# Fitting a nanobody to a bacterial toxin

The target is the toxin component of a toxin-antitoxin system from Actinomycetota.

Target sequence: MKIHESARKHGVADEDIVHAIDHALVIDDIGEEPDRWLVLGPDRAANMLEVVVLTTVEGTQLAIHAMRMRPAYEQLLRS

Starting nanobody, numbered sequentially along the chain: QVQLVESGGALVQPGGSLRLSCAASGFGRKSNSMRWYRQAPGKEREWVATISLILGRTAYEDSVKGRFTISRDDARNTVYLQMNSLKPEDTAVYYCAKRMFGPGSLRSYVSWGQGTQVTVSS

Modelled complex:
């Protein structure tokens, strides 16, 4: 997993981004060419994050966005 | 191991309609989206449509927007592609694909079906 500078824009630590991906509660497909994934998972302090991950043409996964999960996504955790 | 079986391909005239089906055996909750791709002779496989598992997002390649509709029946583990107003340029083998984001931060996978032939010709 690589972390792009854009994923750090909201001040989420790299270790918390990785933690959220590894412990994800929800993963969904949000884009094509390149593939994009929405990840909802906890940081190391159990705060929910939303993370966006790209899969590059070389197969590398790149986190490009991370922030505290917005309230609009809370209903997806209840599903 | 997941098997994907496409069906519904046929020879149709321009302006016609078809509904493709993609049945998954062993379809588990770890599938994060289903997609349709197509491959015309001598061309690379290209993305056509997506339906996501959680958000229910649908998306379409520009040339098929307004003509094709992707849908799913979770109880039957089946994805459909309704194709209306078919054109000769839609002639291709259509493939169903299961897109997965694996555990750990390093992997994603695609599982492919064997394809179903759609031919649009006068």

All structures and binding effects here are computed predictions, untested by experiment.

## The CDR1 and CDR3 loops

The first trial makes Arg35Asn, Leu106Thr and Arg107Tyr in the nanobody, and the calculation strongly disfavors it. No reliable complex emerges. Arg35 forms salt bridges with target Asp29 and Asp35, which a short, neutral asparagine cannot reproduce. That may be the cost, though the other two positions also contact target Gln61 through their backbones. The starting sequence remains the working design.

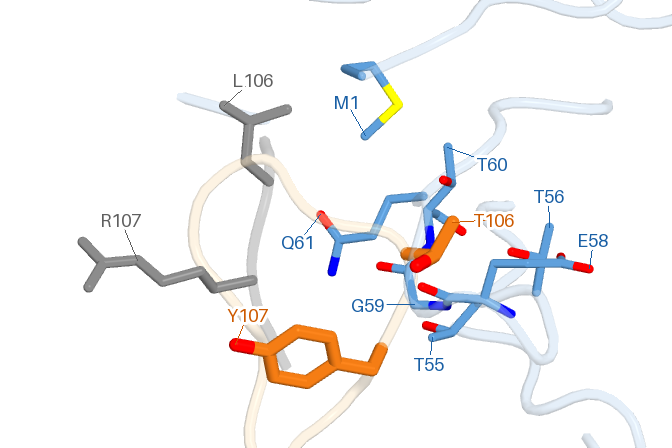
Leu106Thr and Arg107Tyr laid onto the earlier pose near target Met1 and Gln61, with old side chains gray, new ones orange and target residues blue. In every panel, a dashed line is a polar contact in that particular model; only those that persist from model to model count as bonds in the text.

Next, Asn32Ala with Arg99Ile is favored, and both enter the working design. Position 32 shifts from target Ile27 to Asp28 and Trp37. Ile99 gives up arginine's salt bridge to target Asp35 but still rests against Trp37. Compact nonpolar side chains may suit this aromatic neighborhood, although neither mutation is tested alone.

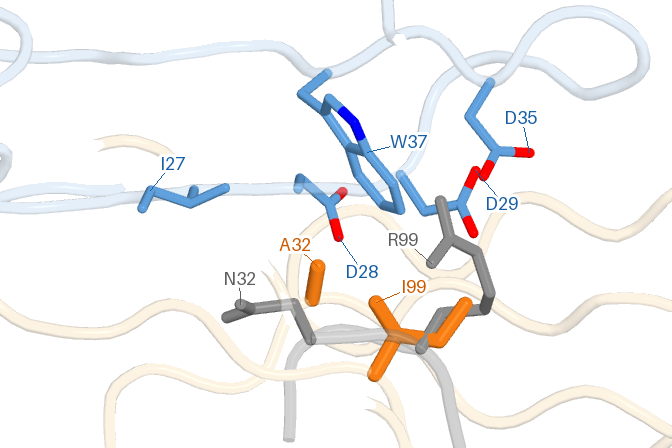
Asn32Ala and Arg99Ile beside target Ile27, Asp28, Asp35 and Trp37.

## CDR2 and the acidic strand

Ser52Ala, Arg57Thr and Phe101Ile together are heavily disfavored, leaving the binding geometry uncertain. Ser52 normally hydrogen-bonds to target Asp28, Arg57 forms salt bridges with target Asp29 and Glu32, and Phe101 lies against target Ile27 and Trp37. Losing the hydroxyl, the charge or the ring could each matter.

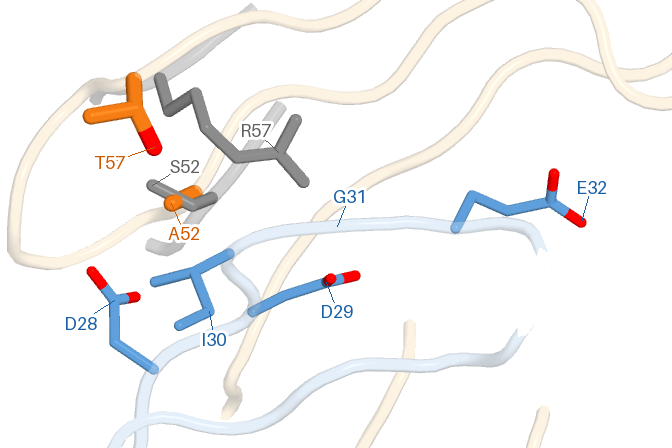
Arg57Thr and Ser52Ala along target Asp28 to Glu32.

The calculation strongly disfavors Lys30Phe with Arg57Lys. Phe30 loses lysine's hydrogen bond to the backbone of target Ala24, Lys57 makes no lasting contact, and the backbone bond from binder Leu53 to target Asp28 disappears. Positive charge alone may be insufficient at 57, where arginine's broad tip can engage several oxygens at once.

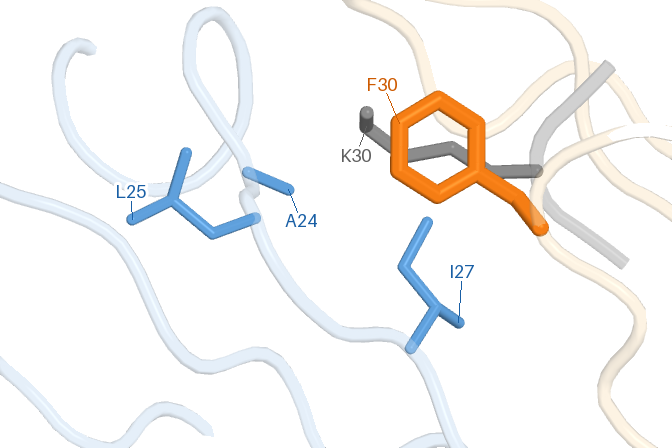
Lys30Phe near target Ala24, Leu25 and Ile27.

Pairing Ser52Asp with Arg57Tyr is disfavored by a wide margin, and the nanobody cannot be placed reliably. Repulsion is a plausible cause: the pair adds a negative charge beside target Asp28 and removes a positive one from beside Asp29 and Glu32.

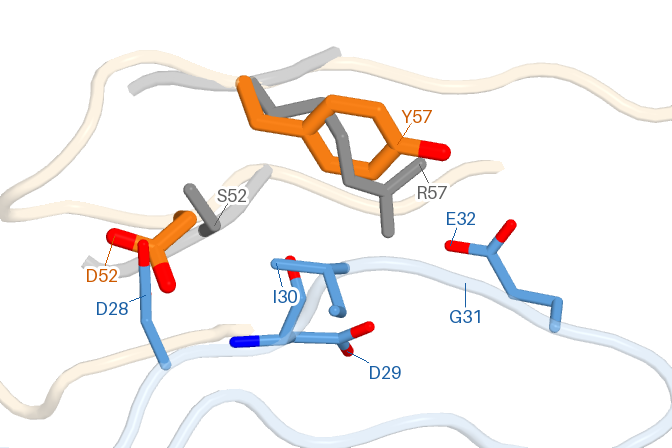
Arg57Tyr and Ser52Asp laid onto the earlier pose, with target Asp28, Asp29 and Glu32.

A trial of Ser33Gly, Arg107Leu and Ser108Ala is sharply disfavored and yields no dependable structure. In the working design, Arg107 only grazes target Gln61 and Ser108 has no stable partner. Suspicion therefore falls on Ser33, whose hydrogen bond to target Asp29 needs a side chain that glycine lacks.

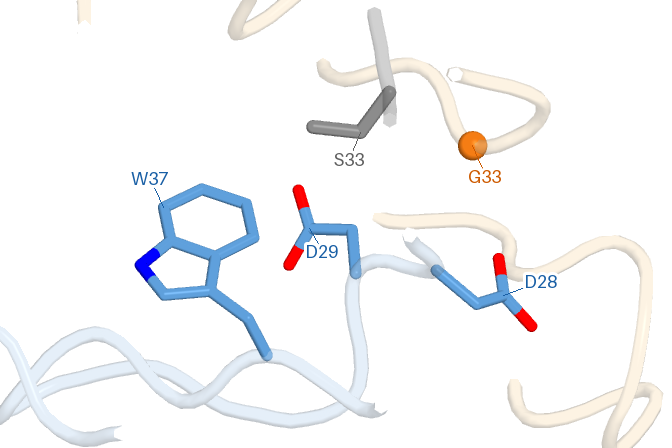
Ser33Gly beside target Asp28, Asp29 and Trp37.

Combining Ser52Ala, Ala59Tyr and Gly104His is strongly disfavored, with no clear docking arrangement. Alanine cannot keep serine's hydrogen bond to target Asp28. The other mutations put rings where small residues brush target Glu32 and Asp22, so crowding may contribute.

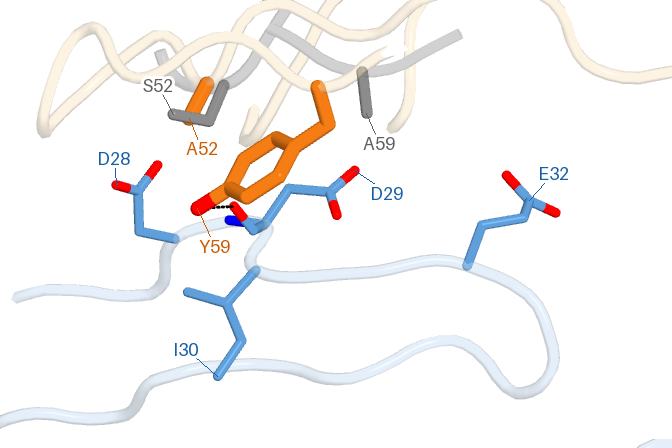
Ser52Ala and Ala59Tyr near target Asp28, Asp29 and Glu32.

Ser33Met with Thr50Leu comes out heavily disfavored. Both new side chains touch the target, with methionine spreading across Ile27, Asp28, Asp29 and Trp37. However, the hydrogen bonds to target Asp29 and Glu32 vanish, as does the packing of binder Ala32. Greasy contact seems a poor substitute for hydroxyls beside these carboxylates.

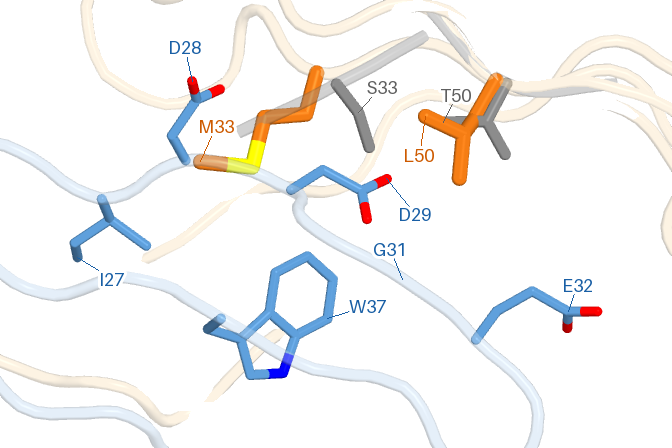
Ser33Met and Thr50Leu among target Asp29, Gly31, Glu32 and Trp37.

The calculation disfavors Ser52Thr with Arg107Thr by a large margin. Thr107 skims target Gln61 much as arginine does, but Thr52 loses the hydrogen bond to target Asp28. Binder Ala32 and Leu53 lose their Asp28 contacts too, suggesting that even an extra methyl group can disturb the fit.

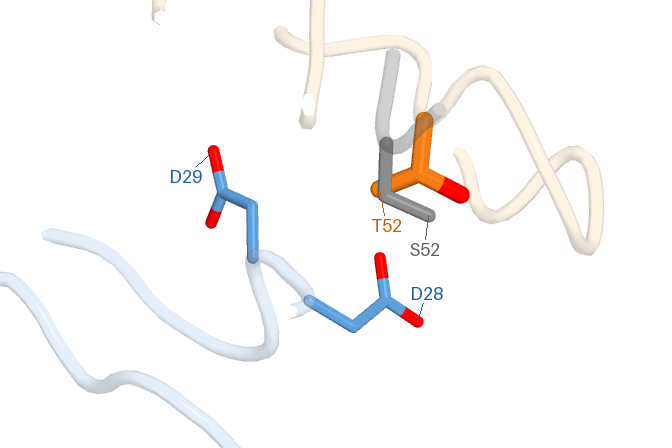
Ser52Thr beside target Asp28 and Asp29.

Leu55Arg, Gly104Glu and Ser108Thr are favored as a set, and all three join the working design. Arg55 forms a salt bridge with target Asp28 while retaining leucine's contact with target Leu76. Glu104 and Thr108 have only glancing contact with target Dsp22 and Gln61. The new charge pair is the likeliest benefit, apparently outweighing lost backbone bonds at binder positions 53 and 55 and some packing at 50 and 52, but the trial does not isolate it.

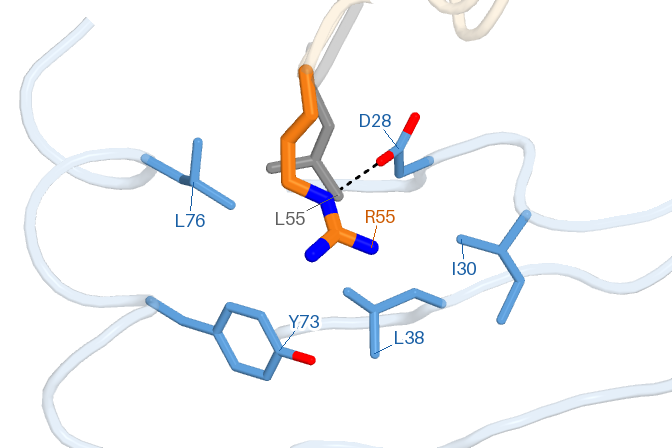
Leu55Arg with target Asp28, Tyr73 and Leu76.

## Along the strand and its flanks

Against this updated design, Ala32Leu, Ile54Leu and Phe101Arg are strongly disfavored, and the complex is unresolved. Leucine may crowd the spot where Ala32 meets target Asp28, or fit target Val26 and Leu76 less well than Ile54 does. Arg101 also brings charge where phenylalanine covers target Ile27 and Trp37.

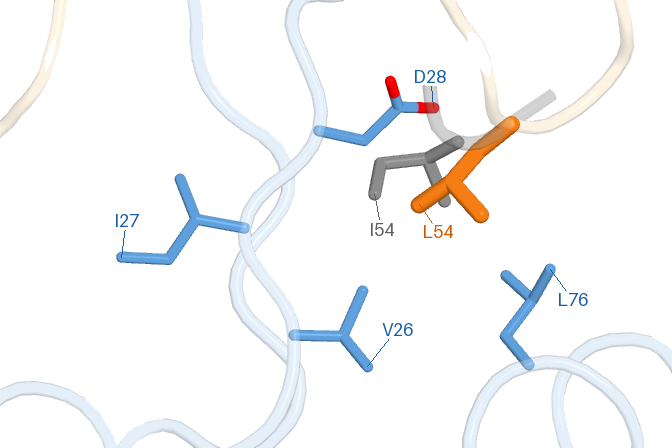
Ile54Leu laid onto the earlier pose near target Val26, Asp28 and Leu76.

The combination of Lys30Ser, Arg57Phe and Pro103Arg is sharply disfavored, without a trustworthy placement. Phenylalanine cannot replace Arg57's salt bridges, and serine may be too short to reach the backbone of target Ala24. Pro103 scarcely meets target Asp22, so its contacts explain little.

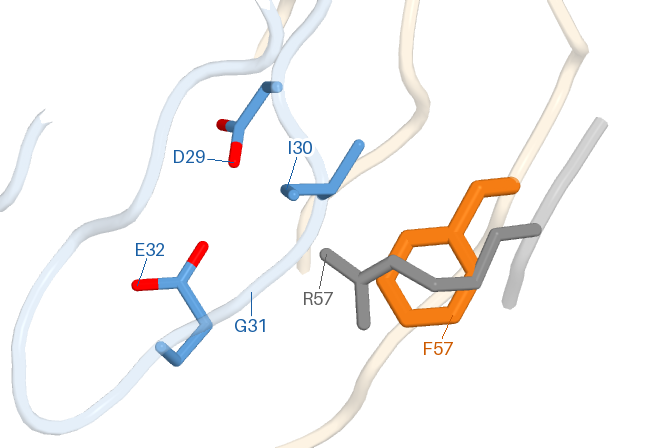
Arg57Phe beside target Asp29, Ile30 and Glu32.

Ser31Asp with Ser33Thr is heavily disfavored. The contacts do not readily explain why: Thr33 keeps the hydrogen bond to target Asp29 and adds contact with Trp37, while Asp31 stays peripheral. Binder Lys30 does lose its bond to target Ala24, and extra negative charge may be unwelcome near this acidic surface.

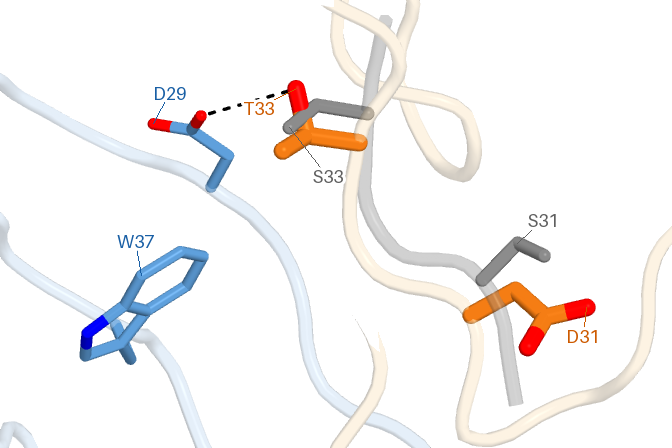
Ser33Thr and Ser31Asp with target Asp29 and Trp37.

The calculation strongly disfavors Ala32Gly with Arg35Asn and settles on no convincing complex. Glycine removes the methyl group at a contact with target Asp28, and asparagine removes the charge paired with target Asp29 and Asp35. Both trials containing Arg35Asn fare alike, which suggests those salt bridges matter.

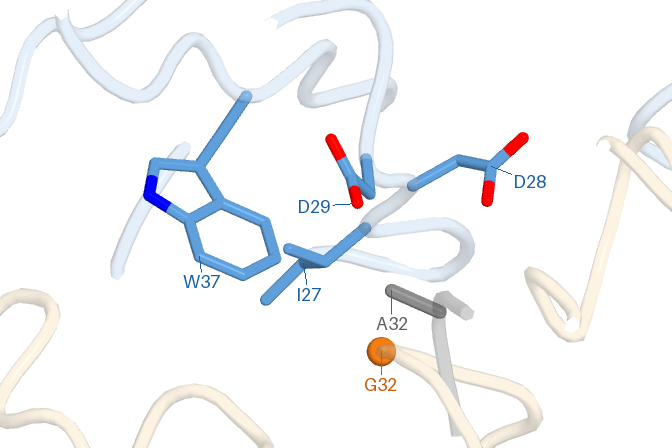
Ala32Gly near target Ile27, Asp28 and Trp37.

## The hydrophobic patch and CDR2

Together, Arg57Tyr, Glu104Arg and Leu106Trp are disfavored by a wide margin. Tyr57 keeps contact with target Ile30 but loses the salt bridges, while position 104 remains marginal. In the working design, Leu106 nestles against target Ile21, Ile27, Val39, Val53 and Gln61. Tryptophan reaches target Met1 but leaves Ile27 and both valines. New backbone bonds from CDR2 to target Asp28 apparently cannot compensate.

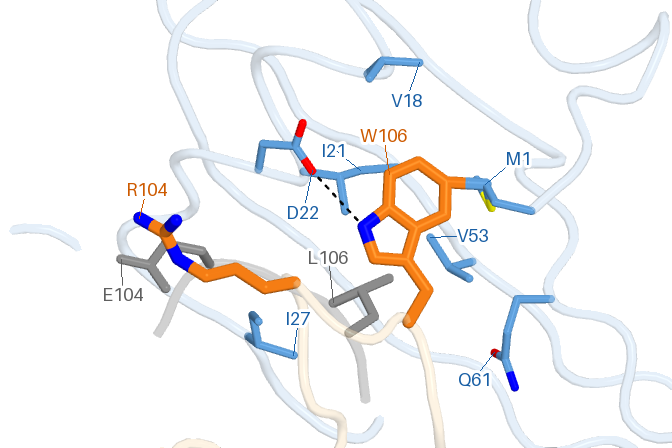
Leu106Trp and Glu104Arg near target Met1, Ile21, Asp22 and Gln61.

A trial combining Ser52Asn, Arg55Thr and Leu106Phe is strongly disfavored. Asn52 still hydrogen-bonds to target Asp28, and Phe106 spreads widely over the hydrophobic patch. Yet Thr55 loses the Asp28 salt bridge, position 106 loses its backbone bond to target Gln61, and binder Lys30 releases target Ala24. These polar losses may outweigh the added packing.

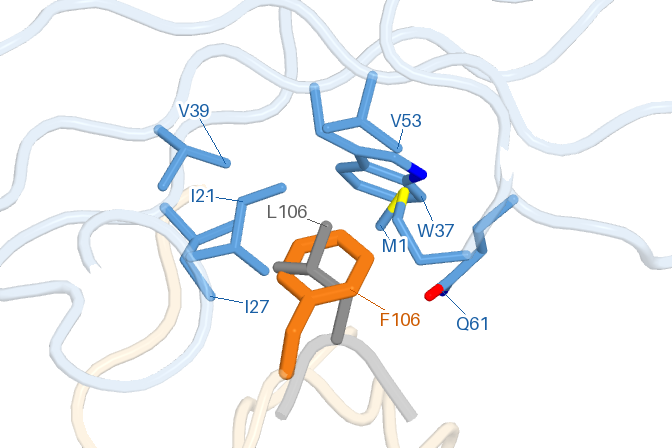
Leu106Phe among target Ile21, Ile27, Trp37, Val39, Val53 and Gln61.

Ile54Gly, Arg57His and Glu104Ser are heavily disfavored by the calculation. Gly54 gains a backbone bond to target Asp28 but abandons the packing against Val26 and Leu76. His57 retains only the contact with target Ile30, and Ser104 stays at the fringe. Binder Arg29 picks up hydrogen bonds to the target's C-terminal backbone, seemingly too little to offset the losses.

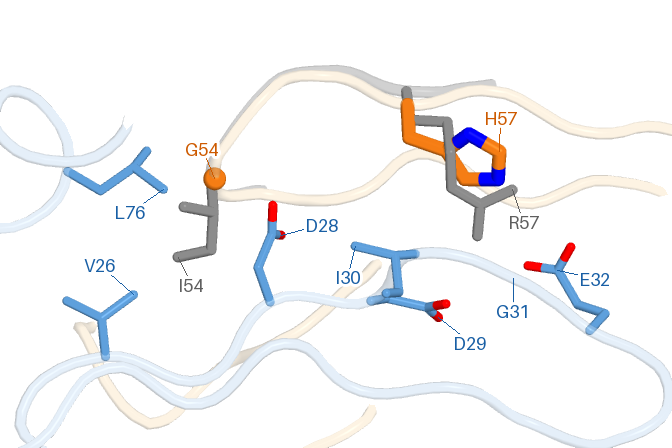
Arg57His and Ile54Gly with target Val26, Asp28, Ile30, Glu32 and Leu76.

## The whole interface

The best design carries Asn32Ala, Leu55Arg, Arg99Ile, Gly104Glu and Ser108Thr, and the calculation strongly favors it over the start.

Final sequence: QVQLVESGGALVQPGGSLRLSCAASGFGRKSASMRWYRQAPGKEREWVATISLIRGRTAYEDSVKGRFTISRDDARNTVYLQMNSLKPEDTAVYYCAKIMFGPESLRTYVSWGQGTQVTVSS

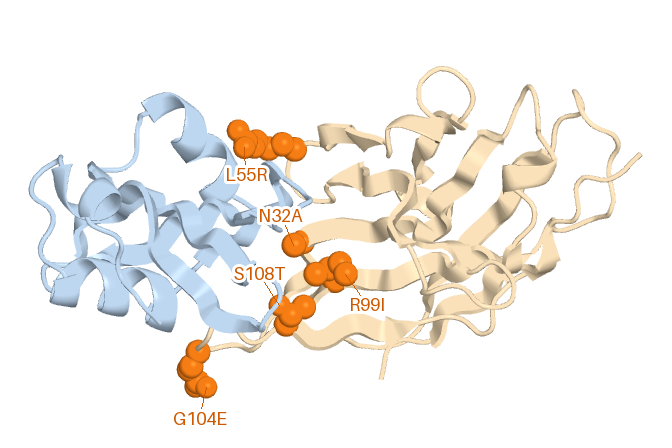
The final complex, with the target pale blue, the binder pale orange and side chains that differ from the start as orange spheres.

The predictions favor a binder that meets the target's acidic Asp28, Asp29, Glu32 and Asp35 with arginines at 35, 55 and 57, supported by the small hydroxyl side chains of Ser33, Thr50 and Ser52. Binder Lys30 adds a hydrogen bond to the target backbone.

Around that polar center, they favor well-fitted nonpolar residues: a small Ala32, Ile54 against target Val26 and Leu76, Ile99 and Phe101 against target Trp37, and Leu106 in the patch around target Ile21 and Val53.

Because every trial changes several residues, these individual preferences are inferences. The pattern argues against replacing Arg35 or Arg57 (the latter even with lysine), enlarging or removing the small hydrogen-bond donors, placing negative charge beside the acidic strand, and trading polar contacts for extra bulk.